The target was a PAS/PAC sensor hybrid histidine kinase from Burkholderiaceae, of which the sequence used may represent a single domain. The binding site comprised two helical stretches and a short loop, with exposed nonpolar side chains bordered by mostly acidic residues.

Target sequence: MIRALLVDDDVGPLEAIREVFEIHGFQVIVSNNGKSGLNEALQSLPDLVLTDWEMPQLDGVSLCRALRGNPRFGGVPLILISGKSPPPDGHLWDVFFKKPVDIRALEEVIRRLKRRRTD

Starting design, a 94-residue minibinder: PIFTALGERFLERIERLEASGSRADRRFAADPARFRFYIDQFRRNFGGDTSELDRLLPAAERAAADSDSNRLFFLLLRLARALFRAFRRAERDR

Folding the sequences together gives this model.
Amino acid sequence: MIRALLVDDDVGPLEAIREVFEIHGFQVIVSNNGKSGLNEALQSLPDLVLTDWEMPQLDGVSLCRALRGNPRFGGVPLILISGKSPPPDGHLWDVFFKKPVDIRALEEVIRRLKRRRTD
Amino acid sequence: PIFTALGERFLERIERLEASGSRADRRFAADPARFRFYIDQFRRNFGGDTSELDRLLPAAERAAADSDSNRLFFLLLRLARALFRAFRRAERDR
């Protein structure tokens, strides 16, 4: 079973995003801040992480940086979402979506990332 | 079709919360912002007529602000059904 970790403090759009992943066969784990998201990633070792950028305490860019610095996550796709333009540290994530996340575009990314993992 | 599946799952959740009778569950389901995301998805992906949705959502937001729980829930059910039908029609015609 492939596992997705979703990290976002805004529950409304997160619910729809979770359902998209579930429809595509992911087991979904949800965290509502960056610190709990990092702890969850280290415990469950998800196959994919999607995180919001603007979060209190540990933001999504900082979360991506922590995961990129950990060899256990070297092959784990990281998706960053934000209401703002992408930050300058574009090498820290694999995919960026500006909010609101387009569900059709997200579905295409999910299919592409699943193919890469089975290689 | 992803949007038909999403619309159906969302409608079923609202209907299940109606059946539950829980006030806390009904308040959670009654957040009109959940519908705004799906309406934006419909407009963005299909460019279709959203007139009914655009009329129902502000009415639901007004009912929420007035703490009119019965009217709010009635409007949210109508909204969820309208949204599901809009997604289903749009994906079938595509």
């Amino acid at each position: 079973m492939i596992r997705a970790l979703l990290v976002d403090d805004d529950v409304g759009p997160l619910e729809a995003i979770r359902e998209v992943f579930e429809i595509h066969g992911f087991q979904v784990i949800v965290s509502n801040n960056g610190k709990s998201g990092l702890n969850e990633a280290l415990q469950s070792l998800p196959d994919l992480v999607l995180t919001d950028w603007e979060m209190p305490q540990l933001d999504g860019v900082s979360l991506c940086r922590a995961l990129r610095g950990n060899p256990r996550f070297g092959g784990v796709p990281l998706i960053l979402i934000s209401g703002k333009s992408p930050p300058p540290d574009g090498h820290l994530w694999d995919v960026f979506f500006k909010k609101p996340v387009d569900i059709r575009a997200l579905e295409e990314v999910i299919r592409r990332l699943k193919r890469r993992r089975t290689d | 079709p992803i949007f038909t599946a999403l619309g159906e799952r969302f409608l079923e959740r609202i209907e299940r919360l109606e059946a539950s009778g829980s006030r806390a569950d009904r308040r959670f389901a009654a957040d009109p912002a959940r519908f705004r995301f799906y309406i934006d998805q419909f407009r963005r992906n299909f460019g279709g007529d959203t007139s009914e949705l655009d009329r129902l959502l502000p009415a639901a937001e007004r009912a929420a602000a007035d703490s009119d729980s019965n009217r709010l829930f009635f409007l949210l059910l109508r909204l969820a059904r309208a949204l599901f039908r809009a997604f289903r029609r749009a994906e079938r015609d595509r």

All structures and changes in binding described here were computed, and none was measured.

In the starting model, Ile2, Phe3 and Leu6 of binder helix 1 lay over the target patch formed by Val20, Ile23 and Ile103, while Arg9 and Arg13 paired with target glutamates. Binder helix 3 ran from target Pro13 and Ala16 to the loop spanning Pro100 to Asp102. All replacements were made in the binder, and each mutant was compared with the reference, the best design up to that point.

## Mutant 1: positions 5, 25 and 94

Glutamine in place of Ala5, arginine in place of Asp25 and glutamate in place of Arg94 were together predicted to improve binding. Arg94 had sat close to the like charge of target Arg104, whereas Glu94 formed a salt bridge with it. Gln5 rested against target Ile23, which alanine had only grazed, and position 25 made no persistent contact with either side chain. Binder Phe46 also gained contact with target Arg104. Turning repulsion into attraction was a plausible source of the gain, although no replacement was tested alone. This mutant became the reference.

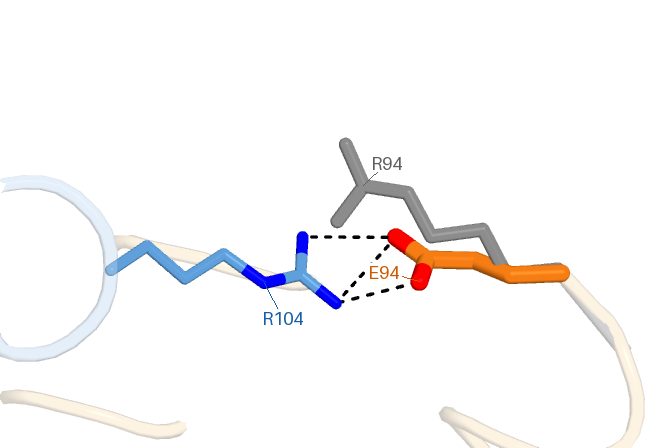
Glutamate in place of Arg94 beside target Arg104, with the old side chain in gray, the new one in orange and target residues in blue. Only one of the repeated predictions is pictured each time, with dashes for its possible hydrogen bonds; the text follows the consensus of the predictions, so the two can differ.

## Mutant 2: position 41

Methionine in place of Gln41 was predicted to leave binding essentially unchanged. The glutamine, on helix 3, had hydrogen-bonded to the backbone of target Val101 and Ile103 and leaned against Ile103. Methionine kept only the nonpolar contact, and binder Leu6, Phe37 and Tyr38 each lost some packing. These losses carried no evident cost, suggesting that the glutamine's hydrogen bonds had offered little net advantage. The reference was retained.

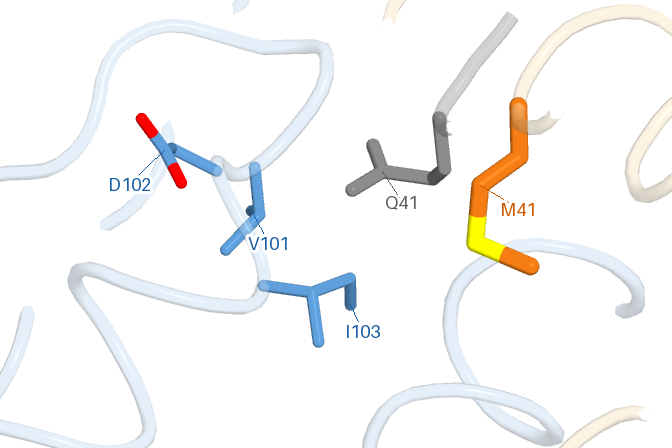
Methionine in place of Gln41, with target Val101, Asp102 and Ile103.

## Mutant 3: position 41

With asparagine in place of Gln41, the design was predicted to bind better. The shorter amide preserved the backbone hydrogen bonds to target Val101 and Ile103, along with the packing against Ile103. Nearby, binder Phe37 reached target Val101, and binder Arg44 hydrogen-bonded to the Pro100 backbone and contacted Asp102, although binder Ile2 lost touch with Val20. Removing one methylene may have let helix 3 settle closer to the target loop than either glutamine or methionine allowed. Asn41 was carried forward.

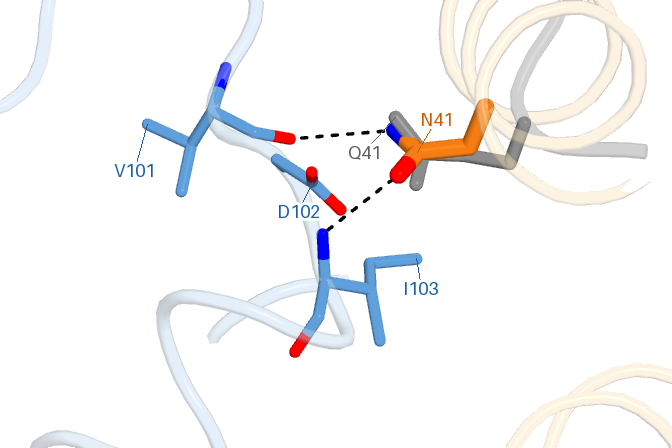
Asparagine in place of Gln41, with target Val101, Asp102 and Ile103.

## Mutant 4: positions 3, 41 and 44

Tryptophan in place of Phe3, glutamine in place of Asn41 and proline in place of Arg44 were computed to be strongly unfavorable. The binder could not be placed reliably, so the new contacts were unknown. Phe3 had covered target Ile103 and Arg104, while Asn41 and Arg44 had held the backbone in and beside the target loop. Proline may also have distorted helix 3, since it lacks a backbone NH, but the individual effects could not be separated.

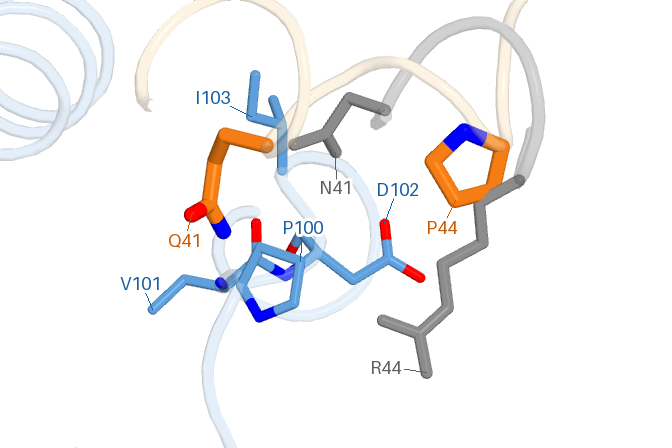
Glutamine in place of Asn41 and proline in place of Arg44, overlaid on the reference pose with target Pro100, Val101, Asp102 and Ile103.

## Mutant 5: position 5

Methionine in place of Gln5 was computed to be neutral. Both side chains lay against target Ile23, and nothing else in the interface changed. The contact apparently needed no amide and gained nothing from a more hydrophobic group. Gln5 was kept.

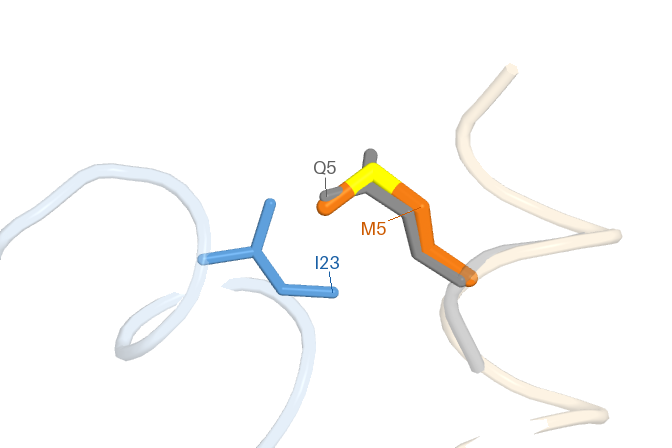
Methionine in place of Gln5, next to target Ile23.

## Mutant 6: position 6

Isoleucine in place of Leu6 had no appreciable effect on predicted binding. Leucine had contacted target Glu19, Val20, Ile23 and Ile103, whereas its β-branched isomer retained only Ile103, and binder Phe37 lost contact with target Pro100. The thinner packing did not account for the unchanged outcome, though an aliphatic residue of the same volume appeared to be tolerated. Leu6 remained in the reference.

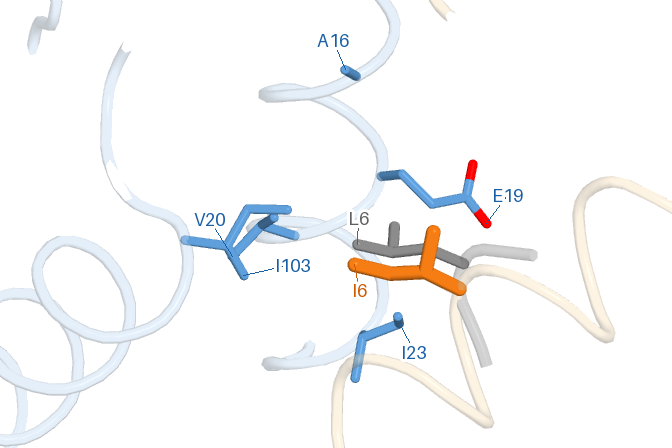
Isoleucine in place of Leu6, among target Ala16, Glu19, Val20, Ile23 and Ile103.

## Mutant 7: position 41

Tyrosine in place of Asn41 was predicted to destabilize the complex substantially. The hydrogen bonds to the backbone of target Val101 and Ile103 gave way to one with Asp102, and the ring lay against Asp102 and Ile103. On helix 1, Phe3 lost target Arg104, Leu6 lost Ile103 and Arg9 lost its salt bridge to Glu19. New polar contacts, from binder Arg34 and Tyr38 to Glu19 and from binder Glu91 to Arg104, did not compensate. The ring was probably too bulky for this position and shifted the binder.

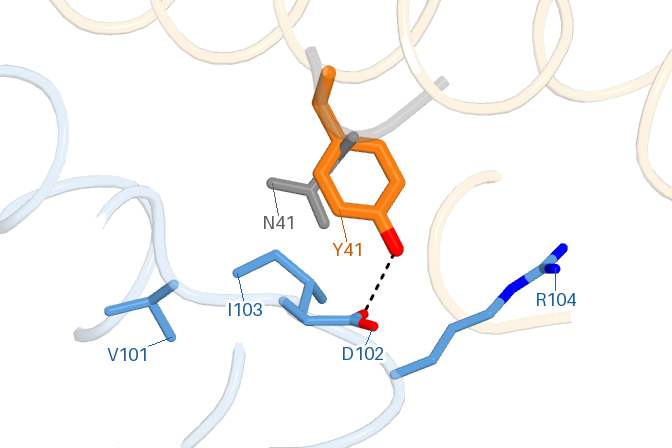
Tyrosine in place of Asn41, with target Val101, Asp102, Ile103 and Arg104.

## Mutant 8: positions 6, 44 and 94

A mutant with phenylalanine in place of Leu6, glutamate in place of Arg44 and phenylalanine in place of Glu94 was predicted to bind far worse. No dependable binding mode emerged. A ring at position 6 may have crowded the nonpolar patch, glutamate at 44 would have brought a negative charge near target Asp102, and phenylalanine at 94 could not keep the salt bridge to target Arg104. Any of these could have contributed.

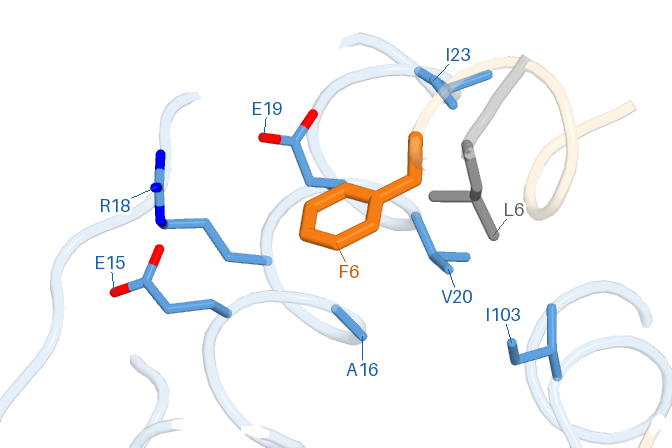
Phenylalanine in place of Leu6, overlaid on the reference pose with target residues including Glu19, Val20, Ile23 and Ile103.

## Mutant 9: position 37

Histidine in place of Phe37 was predicted to impair binding severely. The phenyl ring had occupied a nonpolar surface made up of target Pro13, Ala16, Pro100, Val101 and Ile103, linking a target helix with the loop. With histidine, the position of the binder became uncertain. The smaller, polar imidazole presumably filled this space poorly and was costly to remove from water. Because the replacement was made alone, it identified Phe37 as a likely anchor.

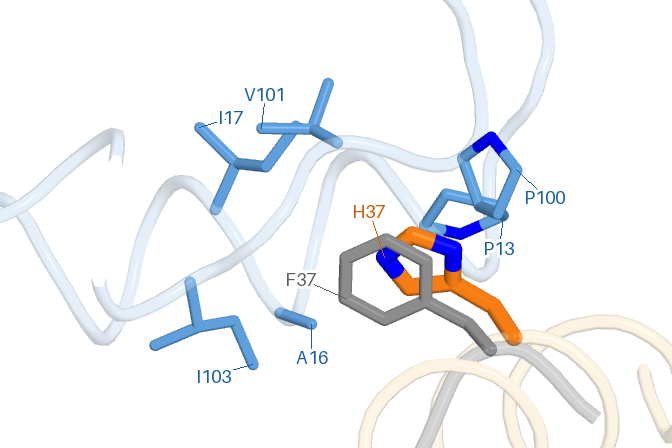
Histidine in place of Phe37, overlaid on the reference pose with target Pro13, Ala16, Ile17, Pro100, Val101 and Ile103.

## Mutant 10: positions 5, 13 and 94

Combining leucine in place of Gln5, histidine in place of Arg13 and leucine in place of Glu94 was computed to be highly unfavorable. The modelled arrangement was too uncertain for contacts to be assigned. Arg13 had formed a salt bridge with target Glu19, and Glu94 with target Arg104; neither a largely uncharged histidine nor leucine would be expected to substitute. These losses seemed likelier causes than the change at position 5, which had accepted methionine, but that was not tested.

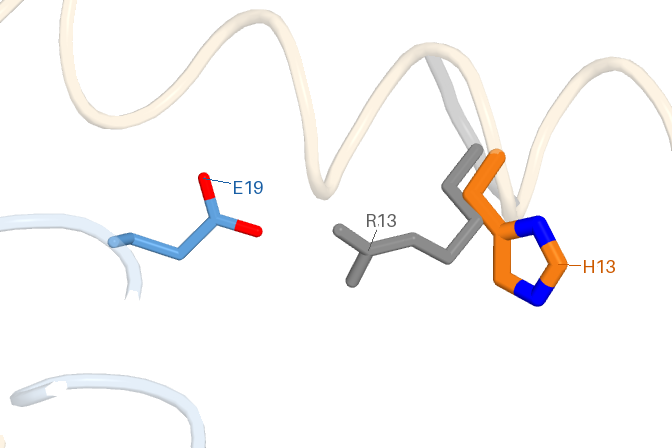
Histidine in place of Arg13, overlaid on the reference pose near target Glu19.

## Mutant 11: position 6

With tyrosine in place of Leu6, binding was predicted to be much worse. Tyrosine still touched target Val20, Ile23 and Ile103, and it exchanged the contact with Glu19 for packing and a hydrogen bond with Glu107. However, binder Ile2 lost target Ile23 and Ile103, and binder Gln5 lost Ile23. The larger side chain seemed to make its contacts at the expense of its neighbors, consistent with a size limit that leucine and isoleucine both met.

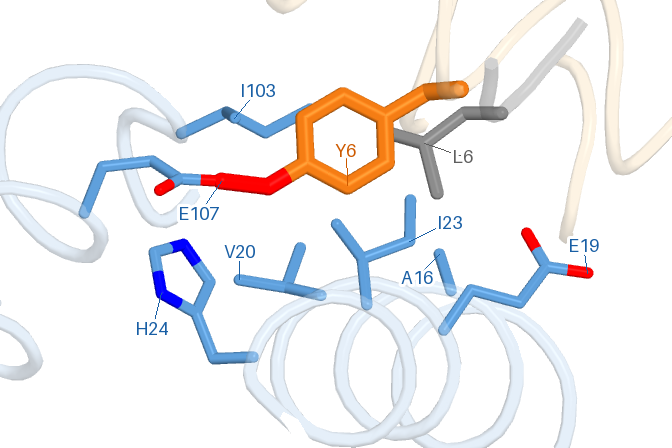
Tyrosine in place of Leu6, with target residues including Val20, Ile23, Ile103 and Glu107.

## Mutant 12: positions 5, 9 and 45

Tryptophan in place of Gln5, valine in place of Arg9 and tyrosine in place of Asn45 were predicted to destabilize the complex greatly. The prediction gave no trustworthy orientation for the binder. Arg9 had formed salt bridges with target Glu19 and Glu22, which valine could not do. Asn45 had hydrogen-bonded to target Asp102 and lain against Arg104, and Gln5 had touched Ile23. Lost charge pairing and added bulk were both possible explanations.

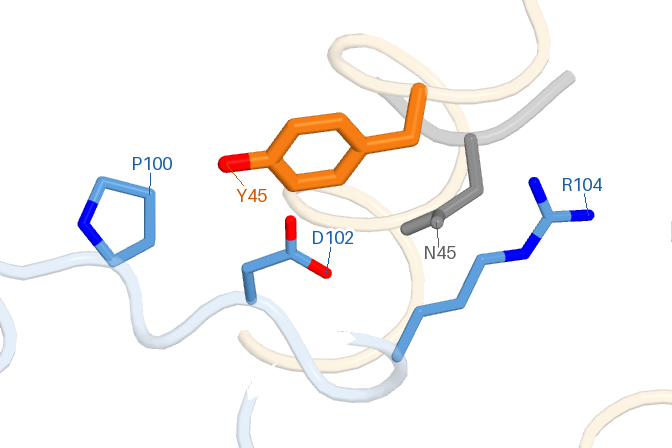
Tyrosine in place of Asn45, with target Pro100, Asp102 and Arg104.

## Mutant 13: position 34

Methionine in place of Arg34 was computed to be favorable. Both residues lay against target Gly12 and no other contact changed, so the contacts alone did not explain the gain. Arg34 had paired with target Glu15 in the starting design but no longer did so in the reference. An uncharged, flexible side chain may have suited the exposed glycine better than an unpaired charge. This mutant became the new reference.

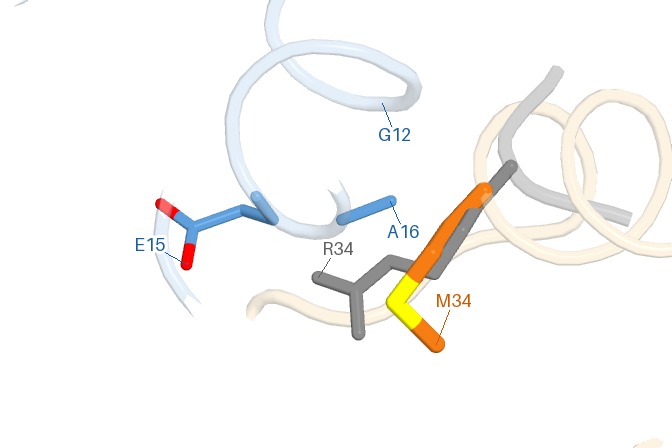
Methionine in place of Arg34, with target Gly12, Glu15 and Ala16.

## Mutant 14: position 88

Alanine in place of Arg88 was predicted neither to improve nor to impair binding. Neither residue at this helix 5 position had a lasting contact with the target, which fitted the outcome. Arg88 was retained.

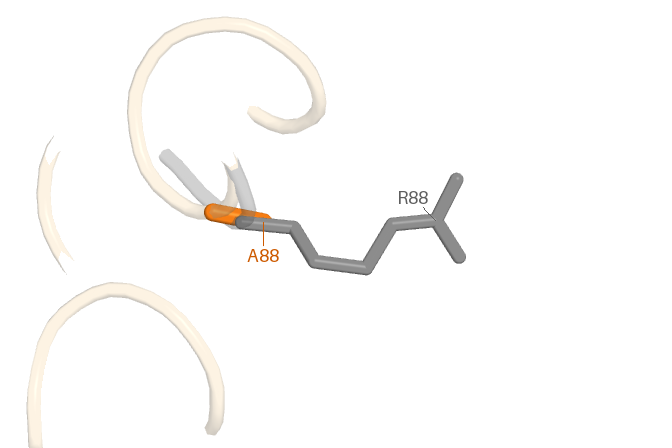
Alanine in place of Arg88, with no target residue near enough to be shown.

## Mutant 15: positions 34, 41 and 67

Arginine in place of Met34, glutamine in place of Asn41 and aspartate in place of Ser67 were predicted to impair binding markedly. Arg34 lay against target Glu15 rather than Gly12, and position 67 remained out of contact. Gln41 kept the backbone hydrogen bonds, but binder Phe37 lost target Val101, Tyr38 lost Ile103 and Arg44 lost Asp102. The mutant reversed two earlier favorable replacements, and the looser packing again suggested that the longer amide held helix 3 away from the loop. A contribution from Asp67 could not be excluded.

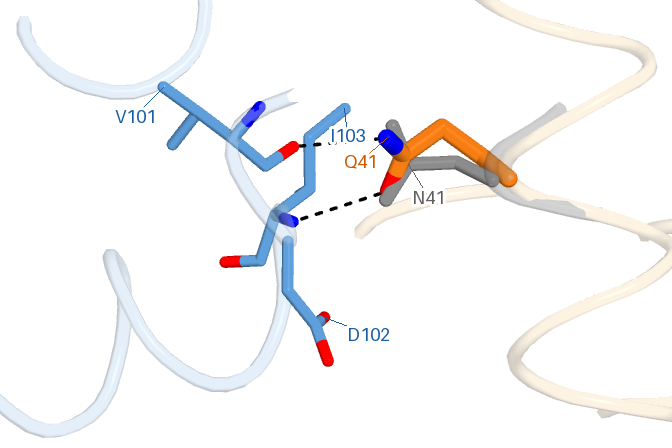
Glutamine in place of Asn41, with target Val101, Asp102 and Ile103.

## Mutant 16: positions 41, 44 and 45

With tryptophan in place of Asn41, phenylalanine in place of Arg44 and lysine in place of Asn45, the design was predicted to bind far worse. No well-defined complex was obtained. The original residues had all hydrogen-bonded to the target between Pro100 and Ile103. Large rings would be unlikely to reproduce those bonds, and lysine may have been repelled by target Arg104, though no single cause was isolated.

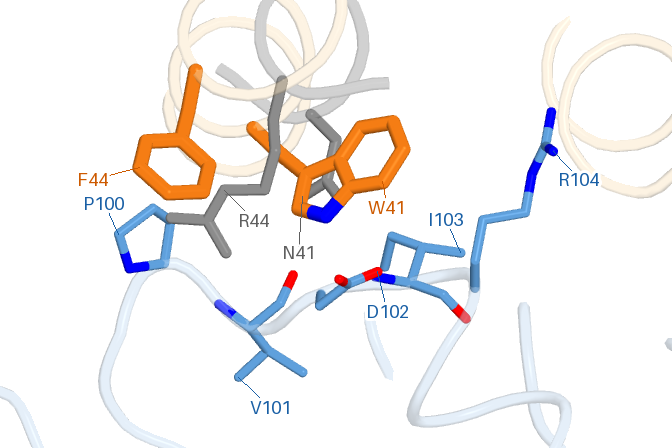
Tryptophan in place of Asn41 and phenylalanine in place of Arg44, with target Pro100 through Arg104.

## Mutant 17: positions 13, 34 and 44

Glutamine in place of Arg13, glutamate in place of Met34 and tyrosine in place of Arg44 were computed to be very unfavorable. The binder's placement was left unresolved. The replacements removed the arginines that had engaged target Glu19 and the Pro100 backbone, and put an acid beside target Gly12, near Glu15. All made the binder more negative opposite an acidic surface, which may collectively have accounted for the outcome.

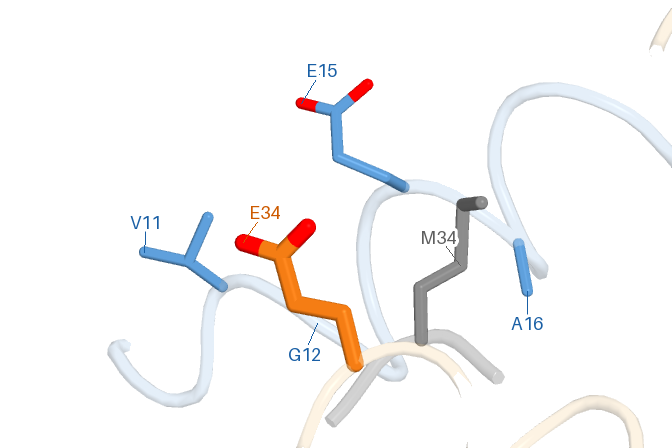
Glutamate in place of Met34, overlaid on the reference pose with target Val11, Gly12, Glu15 and Ala16.

## Final design and features of the site

Mutant 13 was the best design overall. It carried Gln5, Arg25, Met34, Asn41 and Glu94, had a confidently modelled interface and was predicted to bind far better than the starting design.

Final sequence: PIFTQLGERFLERIERLEASGSRARRRFAADPAMFRFYIDNFRRNFGGDTSELDRLLPAAERAAADSDSNRLFFLLLRLARALFRAFRRAERDE

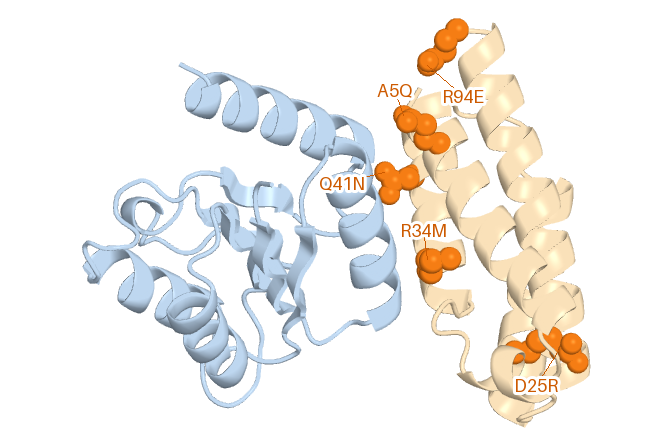
The whole final complex, with the target in pale blue, the binder in pale orange and side chains that differ from the start as orange spheres.

The predictions favored a nonpolar core around target Ile103, with phenylalanine at binder position 37 and a medium-sized aliphatic residue at position 6, flanked by Ile2 and Phe3. At the target loop they favored a short amide at position 41, able to reach the backbone while its neighbors stayed closely packed. Methionine was preferred to arginine at position 34, opposite target Gly12, whereas positions 5 and 88 tolerated the single replacements tried.

The best model also matched the charges around the rim. Binder Arg9 and Arg13 faced the target's Glu19 and Glu22 patch, Arg44 and Asn45 lay by Asp102, and Glu91 and Glu94 paired with Arg104. Support for these choices came only from modelled contacts and combined replacements. The clearest changes to avoid, each predicted to impair binding greatly on its own, were histidine at position 37 and tyrosine at position 6 or 41, even though each tyrosine made a new hydrogen bond.